The starting design is a helical minibinder of 86 residues, directed against a bacterial 2-hydroxychromene-2-carboxylate isomerase.

Target sequence: MNAAWYFDFISPFAYLQREQLSRLPDDVEIVYRPVLFAGLLNHWGHKGPAEIPAKRLHTYRLCCWLAERRDIPFILPPSHPFNPLKALRLALALGESSAAIATIFHFIYGEGGDLEDAAAWQELTARLGLDAAEAAAKISDPDIKDKLKRNTDAALADGVFGVPTLVAGGQLFWGQDATDMFLDWHSDPERFATGEFERIADLPVGARRRNGGNFGPGMK

Starting binder sequence: GESFSEDDEEDRKYVLNYARMLKYFFEIYVDQFGEDNPEKLSELKKIFDQYEEEFEEAIENGNYDPEEFDELFEEYMERVREVLRR

Modelled complex:
Amino acid sequence: MNAAWYFDFISPFAYLQREQLSRLPDDVEIVYRPVLFAGLLNHWGHKGPAEIPAKRLHTYRLCCWLAERRDIPFILPPSHPFNPLKALRLALALGESSAAIATIFHFIYGEGGDLEDAAAWQELTARLGLDAAEAAAKISDPDIKDKLKRNTDAALADGVFGVPTLVAGGQLFWGQDATDMFLDWHSDPERFATGEFERIADLPVGARRRNGGNFGPGMK
Amino acid sequence: GESFSEDDEEDRKYVLNYARMLKYFFEIYVDQFGEDNPEKLSELKKIFDQYEEEFEEAIENGNYDPEEFDELFEEYMERVREVLRR
Repeated sequence: MNAAWYFDFISPFAYLQREQLSRLPDDVEIVYRPVLFAGLLNHWGHKGPAEIPAKRLHTYRLCCWLAERRDIPFILPPSHPFNPLKALRLALALGESSAAIATIFHFIYGEGGDLEDAAAWQELTARLGLDAAEAAAKISDPDIKDKLKRNTDAALADGVFGVPTLVAGGQLFWGQDATDMFLDWHSDPERFATGEFERIADLPVGARRRNGGNFGPGMK
Repeated sequence: GESFSEDDEEDRKYVLNYARMLKYFFEIYVDQFGEDNPEKLSELKKIFDQYEEEFEEAIENGNYDPEEFDELFEEYMERVREVLRR
């Protein structure tokens, strides 16, 4: 089966899930889909996950702890958030290949690379076989910019509200912590149609946010 | 309370950082989706700069009300969406 994997390099959880995608069964073909998280936030009217300082600190601490327990290299970049557009466009220009995406994620979160530093950016692009002029031409290409827009629109059409998200068989699995749920669903595709899973499909909203119950931040 | 309490200063920093994070994410969105017209991009940048300036001024005048912050943000984001729709 095909599983679309929607991600943005802004998410350290996307890096952590990327390192675990080899756990998916051999009959699952992963289709890598770079999207702009800021576009998801704007469409759904969300304010983003880093708005509360204590939640922001907890989020980074959780990422460090998960990486440690999984023996995954993890060094946050010098600042977060950072502008992910160059990295997203580069992944698109290189054909959304698993190898290119893994290289970019590892540079950012495995090594703490700074995409906003010109020398660091040139080191990254050199690892991907590009000189500075080639990289600049690829990331400024209008067709590549449009493809990022189309990928983001496709994610919205699938109901994606955050990154990372796996979508397969009409099911949506948001967050790196949904990987085991995806695996259990794959082994038993009817599991959400029974019991408590069935009952909650139409669970009433008992309390509302001030402006009508919009979803919370989408980055896990 | 005193106007110089550590809790008040911490509250100011919290709200200002949150407002700047929202502006940052929407500036990135505008760069990707609004870039075809330089005049439009210039107008959007002015809206974002006005949002940050107005919000910082309100906070320096002692307004930390989260509901007023949310209303101000939504007002500016509707202006952003109107420009993008043109």

The binder lays its first helix across the target. At one end, its Y14 and Y18 meet the target's K47 to P53 stretch. In the middle, its Y24, F25, I28 and Y29 cover the target's L36 to N42 and P81 to L85 segments. At the other end, its Q32 hydrogen bonds to the target's R89, and its loop residue E35 pairs with the target's K145. The binder's third helix adds F73 and E74, both against the target's K47.

All structures and binding effects described here are computed, and none has been measured.

## Design 1: positions 14 and 33

Substituting Y to D at position 14 and F to H at position 33 is predicted to diminish binding. Originally, the binder's Y14 rests on the target's I52 and P53, and its F33 on the target's L36, K149 and T152. The altered binder cannot be placed reliably, so its contacts are unknown. Putting polar groups on two largely nonpolar patches may be the cost, and the starting design is kept.

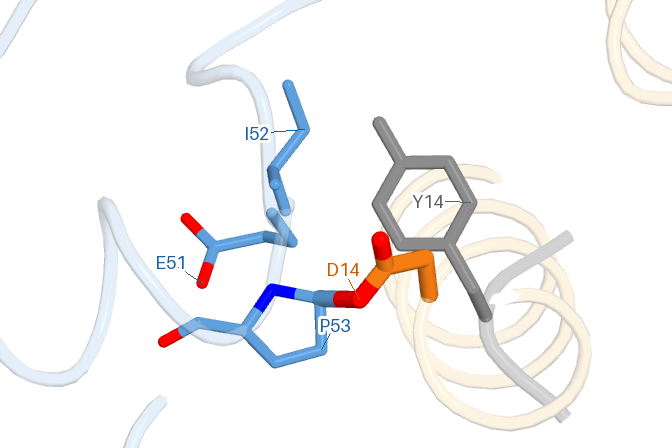
Y to D at binder position 14, with the old side chain in gray, the new one in orange, and the target's E51, I52 and P53 in blue. Only one of the repeated predictions is pictured each time, with dashes for its possible hydrogen bonds; the text counts only contacts that most of the models share.

## Design 2: positions 28 and 81

With I to V at position 28 and R to E at position 81, computed binding goes down. Valine reaches the same target residues as isoleucine (L36, N83, P84 and L85), but with one carbon fewer it may fill the space less well. The binder's R81 only grazes the target's N42, and glutamate finds no lasting partner. The salt bridge from binder E35 to target K145 also disappears. Neither substitution is kept.

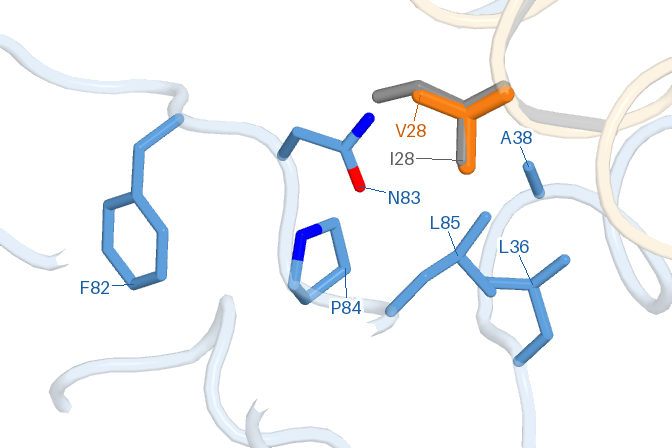
I to V at binder position 28, beside the target's L36, A38 and F82 to L85.

## Design 3: positions 18 and 24

This design changes Y to I at both positions 18 and 24, and it outperforms the start in silico. Both substitutions sit in the first helix, and both are carried forward. The binder's I18 keeps contact with the target's E51 but leaves K47. Its I24 stays on the target's P81 and F82, giving up the tyrosine's hydrogen bonds to the backbone of F82 and N83. Lost contacts do not explain a gain, though compact side chains may let the helix settle more comfortably.

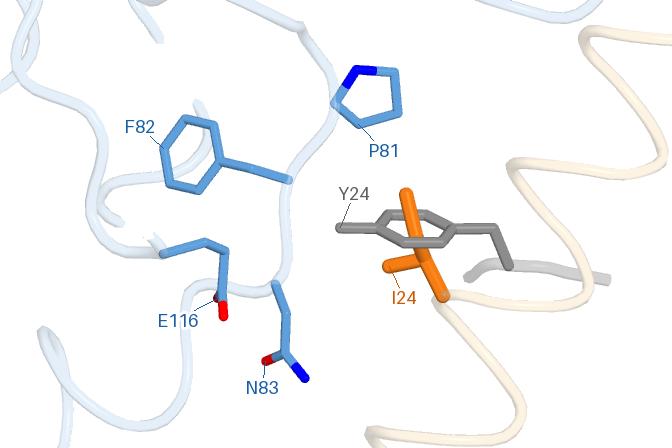
Y to I at binder position 24, with the target's P81, F82 and N83.

## Design 4: positions 14 and 24

Next come Y to F at position 14 and I to V at position 24, and the predicted effect is negative. The binder's F14 covers the target's E51, I52 and P53 just as tyrosine does, though without a hydroxyl. Its V24 only brushes the target's P81, F82 and N83. Valine may be too short here, but its effect cannot be separated from that of the missing hydroxyl. Design 3 remains the best design so far.

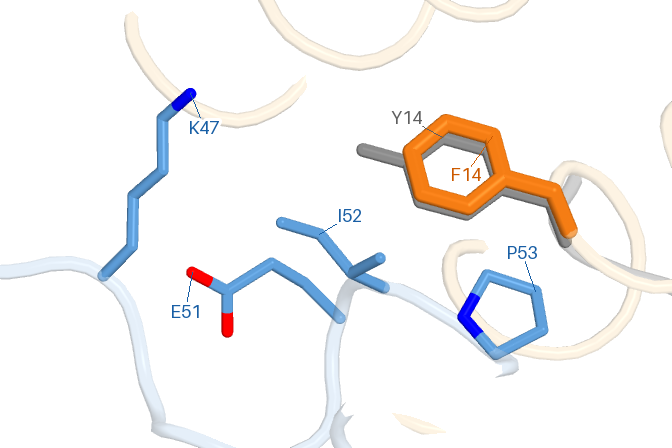
Y to F at binder position 14, near the target's K47, E51, I52 and P53.

## Design 5: positions 25 and 73

Changing F to L at position 25 and F to S at position 73 is predicted to boost binding. The binder's L25 keeps the target's A38 and trades L41 for P49, while S73 gives up the ring's contact with the target's K47. Meanwhile, the binder's M21 comes to lie against the target's P49, R56 and P81. Removing the bulky rings plausibly lets the target's loop around P49 nestle against the first helix. This becomes the best design so far.

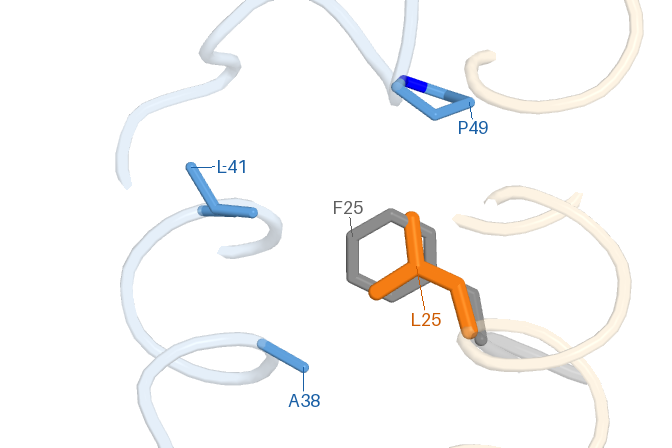
F to L at binder position 25, with the target's A38, L41 and P49.

## Design 6: positions 18 and 28

A design with I to Y at position 18 and I to L at position 28 underperforms design 5 in silico. The restored tyrosine adds the target's P49 to the existing contact with A50. The binder's L28 holds the target's P84 and L85 but loses L36 and N83. Leucine has the same atoms as isoleucine but branches farther from the backbone, a shape that may suit this patch less well. Both substitutions are dropped.

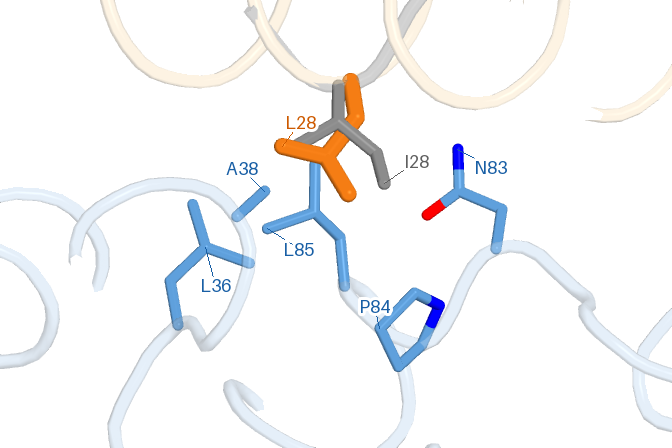
I to L at binder position 28, among the target's L36, A38, N83, P84 and L85.

## Design 7: positions 70 and 85

D to N at position 70 and R to K at position 85 leave computed binding about the same. Both lie in the binder's third helix, where D70 skims the target's K47 and A50, and R85 skims its N42. Neither replacement holds a contact, as might be expected at the fringe of an interface. Although binder Y14 gains a hydrogen bond to the backbone of target E51, design 5 stays in place.

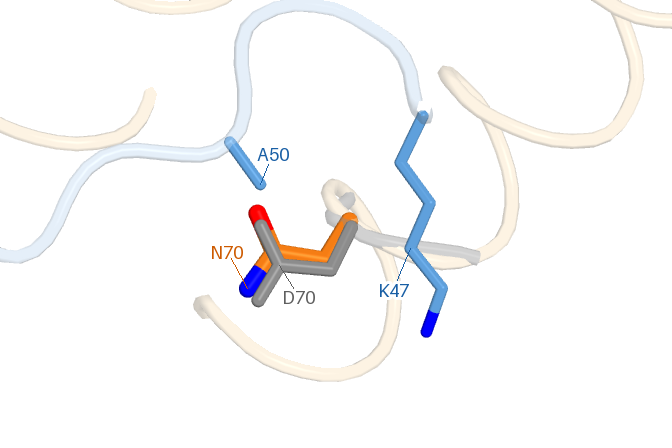
D to N at binder position 70, near the target's K47 and A50.

## Design 8: positions 31 and 74

With D to N at position 31 and E to N at position 74, the predicted effect is roughly neutral. The binder's D31 forms salt bridges with the target's R89 and K145. N31 replaces these with hydrogen bonds and stays against the target's L85. The binder's N74 turns a glancing contact into packing on the target's K47 and a hydrogen bond to the backbone of G48. Either both changes matter little or they offset each other, and neither is adopted.

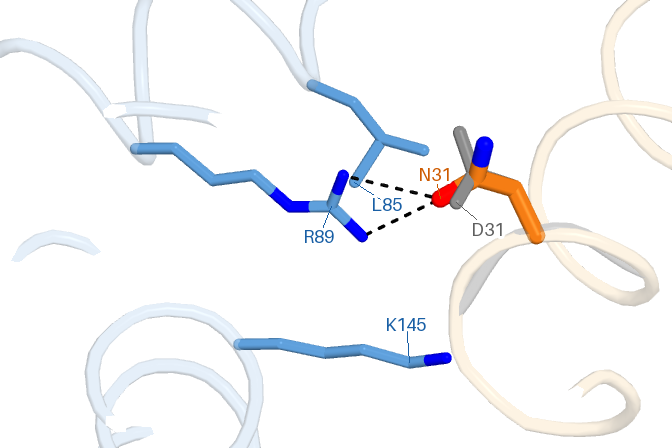
D to N at binder position 31, facing the target's L85, R89 and K145.

## Design 9: positions 14 and 28

After Y to L at position 14 and I to T at position 28, computed binding falls sharply. The binder's L14 still meets the target's P53, as tyrosine does. Its T28 retains the target's L36 and L85 but loses N83 and P84. Threonine branches like isoleucine, yet is shorter and brings a hydroxyl to a largely nonpolar patch. That is a plausible cause, though losing the ring at position 14 may contribute. The pair is discarded.

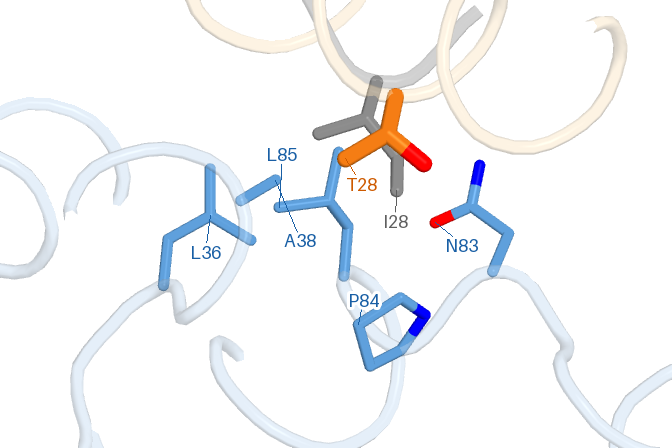
I to T at binder position 28, with the target's L36, A38, N83, P84 and L85.

## Design 10: positions 25 and 33

Substituting L to F at position 25 and F to H at position 33 is predicted to diminish binding greatly. The binder's F25 keeps the target's A38 but loses P49, and its M21 parts from the target's R56, partly undoing the arrangement seen in design 5. The more polar H33 fails to hold the target's L36. Nonpolar contact thus thins at two separate places, either of which could matter. Design 5 is retained.

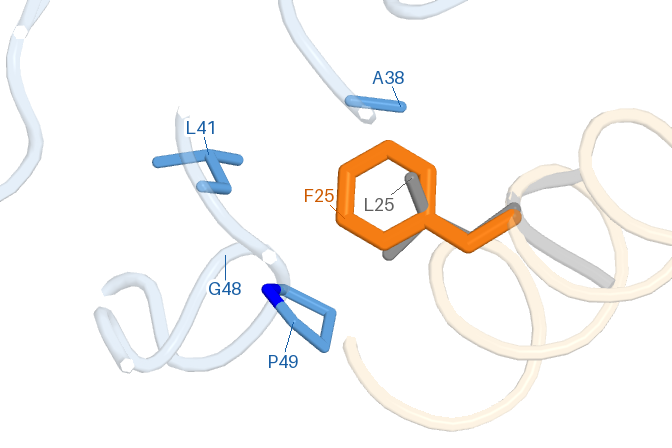
L to F at binder position 25, beside the target's A38, L41, G48 and P49.

## Design 11: positions 28 and 84

Pairing I to L at position 28 with L to N at position 84 has a strongly negative predicted effect. In the best design so far, the binder's I28 spans the target's L36 and N83 to L85, while its L84 leans on the target's N42 from the third helix. No dependable bound arrangement emerges for the variant. Leucine at 28 also appears in design 6, so the steeper drop here may involve the polar substitution at 84. Neither is carried forward.

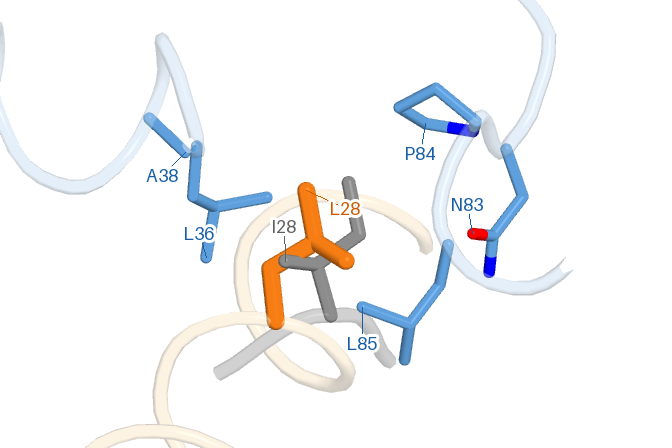
I to L at binder position 28, shown against the target's L36, A38 and N83 to L85.

## Design 12: positions 28 and 32

Here I to L at position 28 accompanies Q to M at position 32, and the design underperforms by a wide margin in silico. The binder's Q32 lies against the target's L36, L85 and L148, and hydrogen bonds to R89 and the backbone of K145. The variant's placement is too uncertain to show new contacts. Methionine cannot reproduce an amide's hydrogen bonds, which may compound a poor fit at 28. Design 5 still stands.

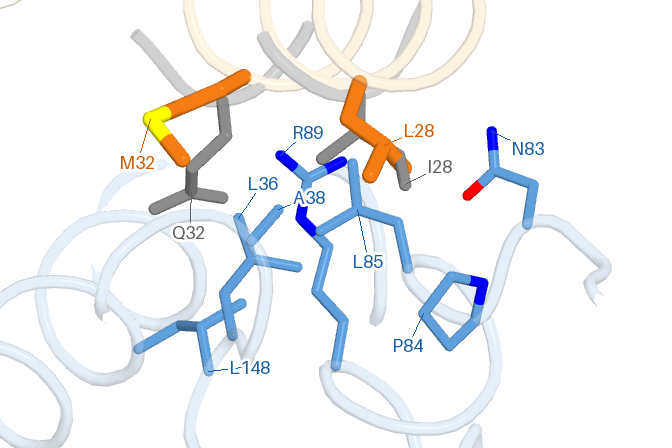
I to L at binder position 28 and Q to M at position 32, with target residues including L36, L85, R89 and L148.

## Design 13: positions 17 and 24

N to F at position 17 and I to Y at position 24 send computed binding down. Whereas the binder's N17 just reaches the target's R56, F17 packs against E51, P53 and R56. The binder's Y24 regains a hydrogen bond to the backbone of target F82 but loses contact with N83. Binder M21 also loses target R56, and binder I28 loses target N83. The added rings may be displacing their neighbors, and both are rejected.

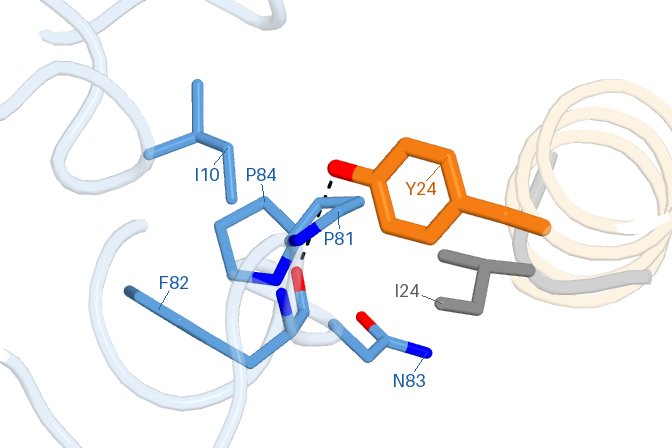
I to Y at binder position 24, next to the target's P81, F82, N83 and P84.

## Design 14: positions 33 and 74

For F to Y at position 33 and E to S at position 74, the predicted effect is positive. The binder's Y33 preserves the ring's contact with the target's L36. Unlike the loosely touching glutamate, S74 packs against the target's K47 and hydrogen bonds to its backbone, including a backbone-to-backbone bond. Binder Y14 also bonds to the backbone of target E51, while binder I18 and I28 gain target P49 and A38, respectively. The small serine may allow a closer approach, although its contribution is not isolated. Both substitutions enter the best design so far.

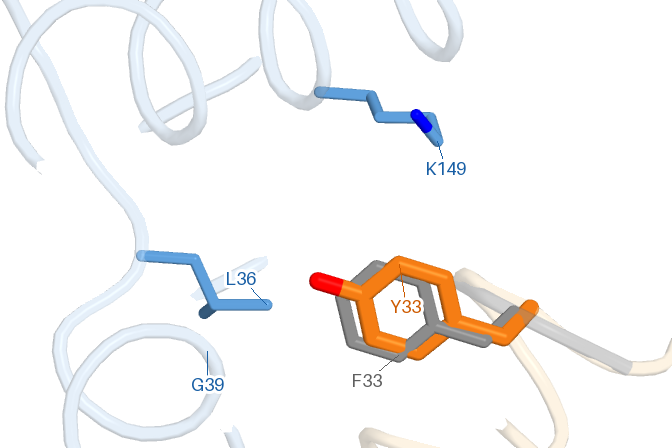
F to Y at binder position 33, with the target's L36, G39 and K149.

## Design 15: positions 29 and 70

Changing Y to L at position 29 and D to Y at position 70 is predicted to diminish binding relative to design 14. The binder's L29 still touches the target's A38, but loses N42 and the tyrosine's hydrogen bond to the A38 backbone. Its Y70 adds packing on the target's K47 and A50. Elsewhere, the bonds from binder Y14 to target E51 and from binder D31 to target K145 disappear. The added packing apparently does not repay these losses, and the substitutions are not kept.

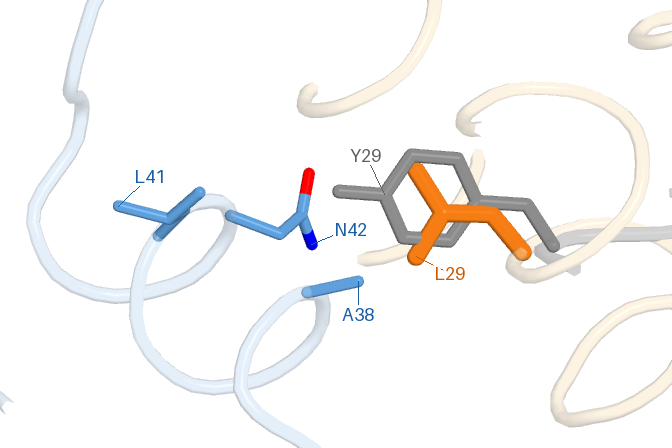
Y to L at binder position 29, near the target's A38, L41 and N42.

## The final design

Design 14 is the best overall, with a confidently modelled interface and far better predicted binding than the start. It carries I18, I24, L25, Y33, S73 and S74.

Final binder sequence: GESFSEDDEEDRKYVLNIARMLKILFEIYVDQYGEDNPEKLSELKKIFDQYEEEFEEAIENGNYDPEEFDELSSEYMERVREVLRR

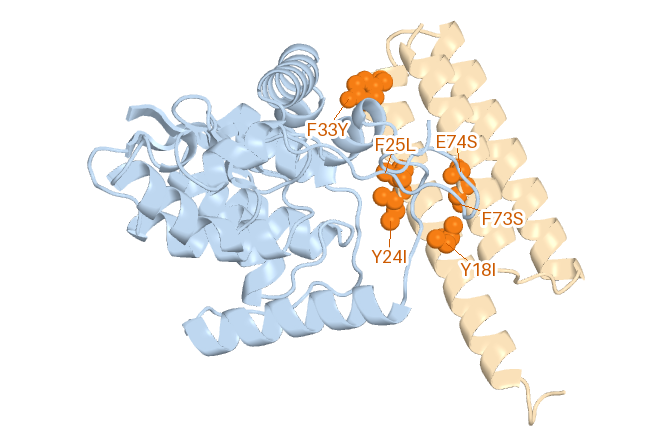
The final complex, with the target in pale blue, the binder in pale orange, and side chains that differ from the start as orange spheres.

## What the predictions favor

Because substitutions come in pairs, preferences at single positions are inferences. The predictions favor a first helix with medium-sized nonpolar side chains along its middle. The binder's I28 covers the target's L36, A38 and N83 to L85, and every design with V, L or T there does worse. Isoleucine at binder positions 18 and 24 and leucine at 25 are preferred to the original rings, with M21 lying against the target's P49, R56 and P81.

Aromatic residues are favored on either side: binder Y14 against target E51 and P53, binder Y29 against target A38 and N42, and Y or F at binder position 33 against target L36. The target's R89 and K145 suit polar partners, supplied by the binder's Q32, D31 and E35, with asparagine apparently tolerated at 31. In the third helix, the predictions favor serines at 73 and 74 near the target's K47 loop, and keeping L84 against the target's N42.

They argue against replacing the binder's Y14, I28, Y29 or Q32 with the alternatives tried, placing histidine at 33, or crowding the middle of the first helix with rings, even when those rings add contacts.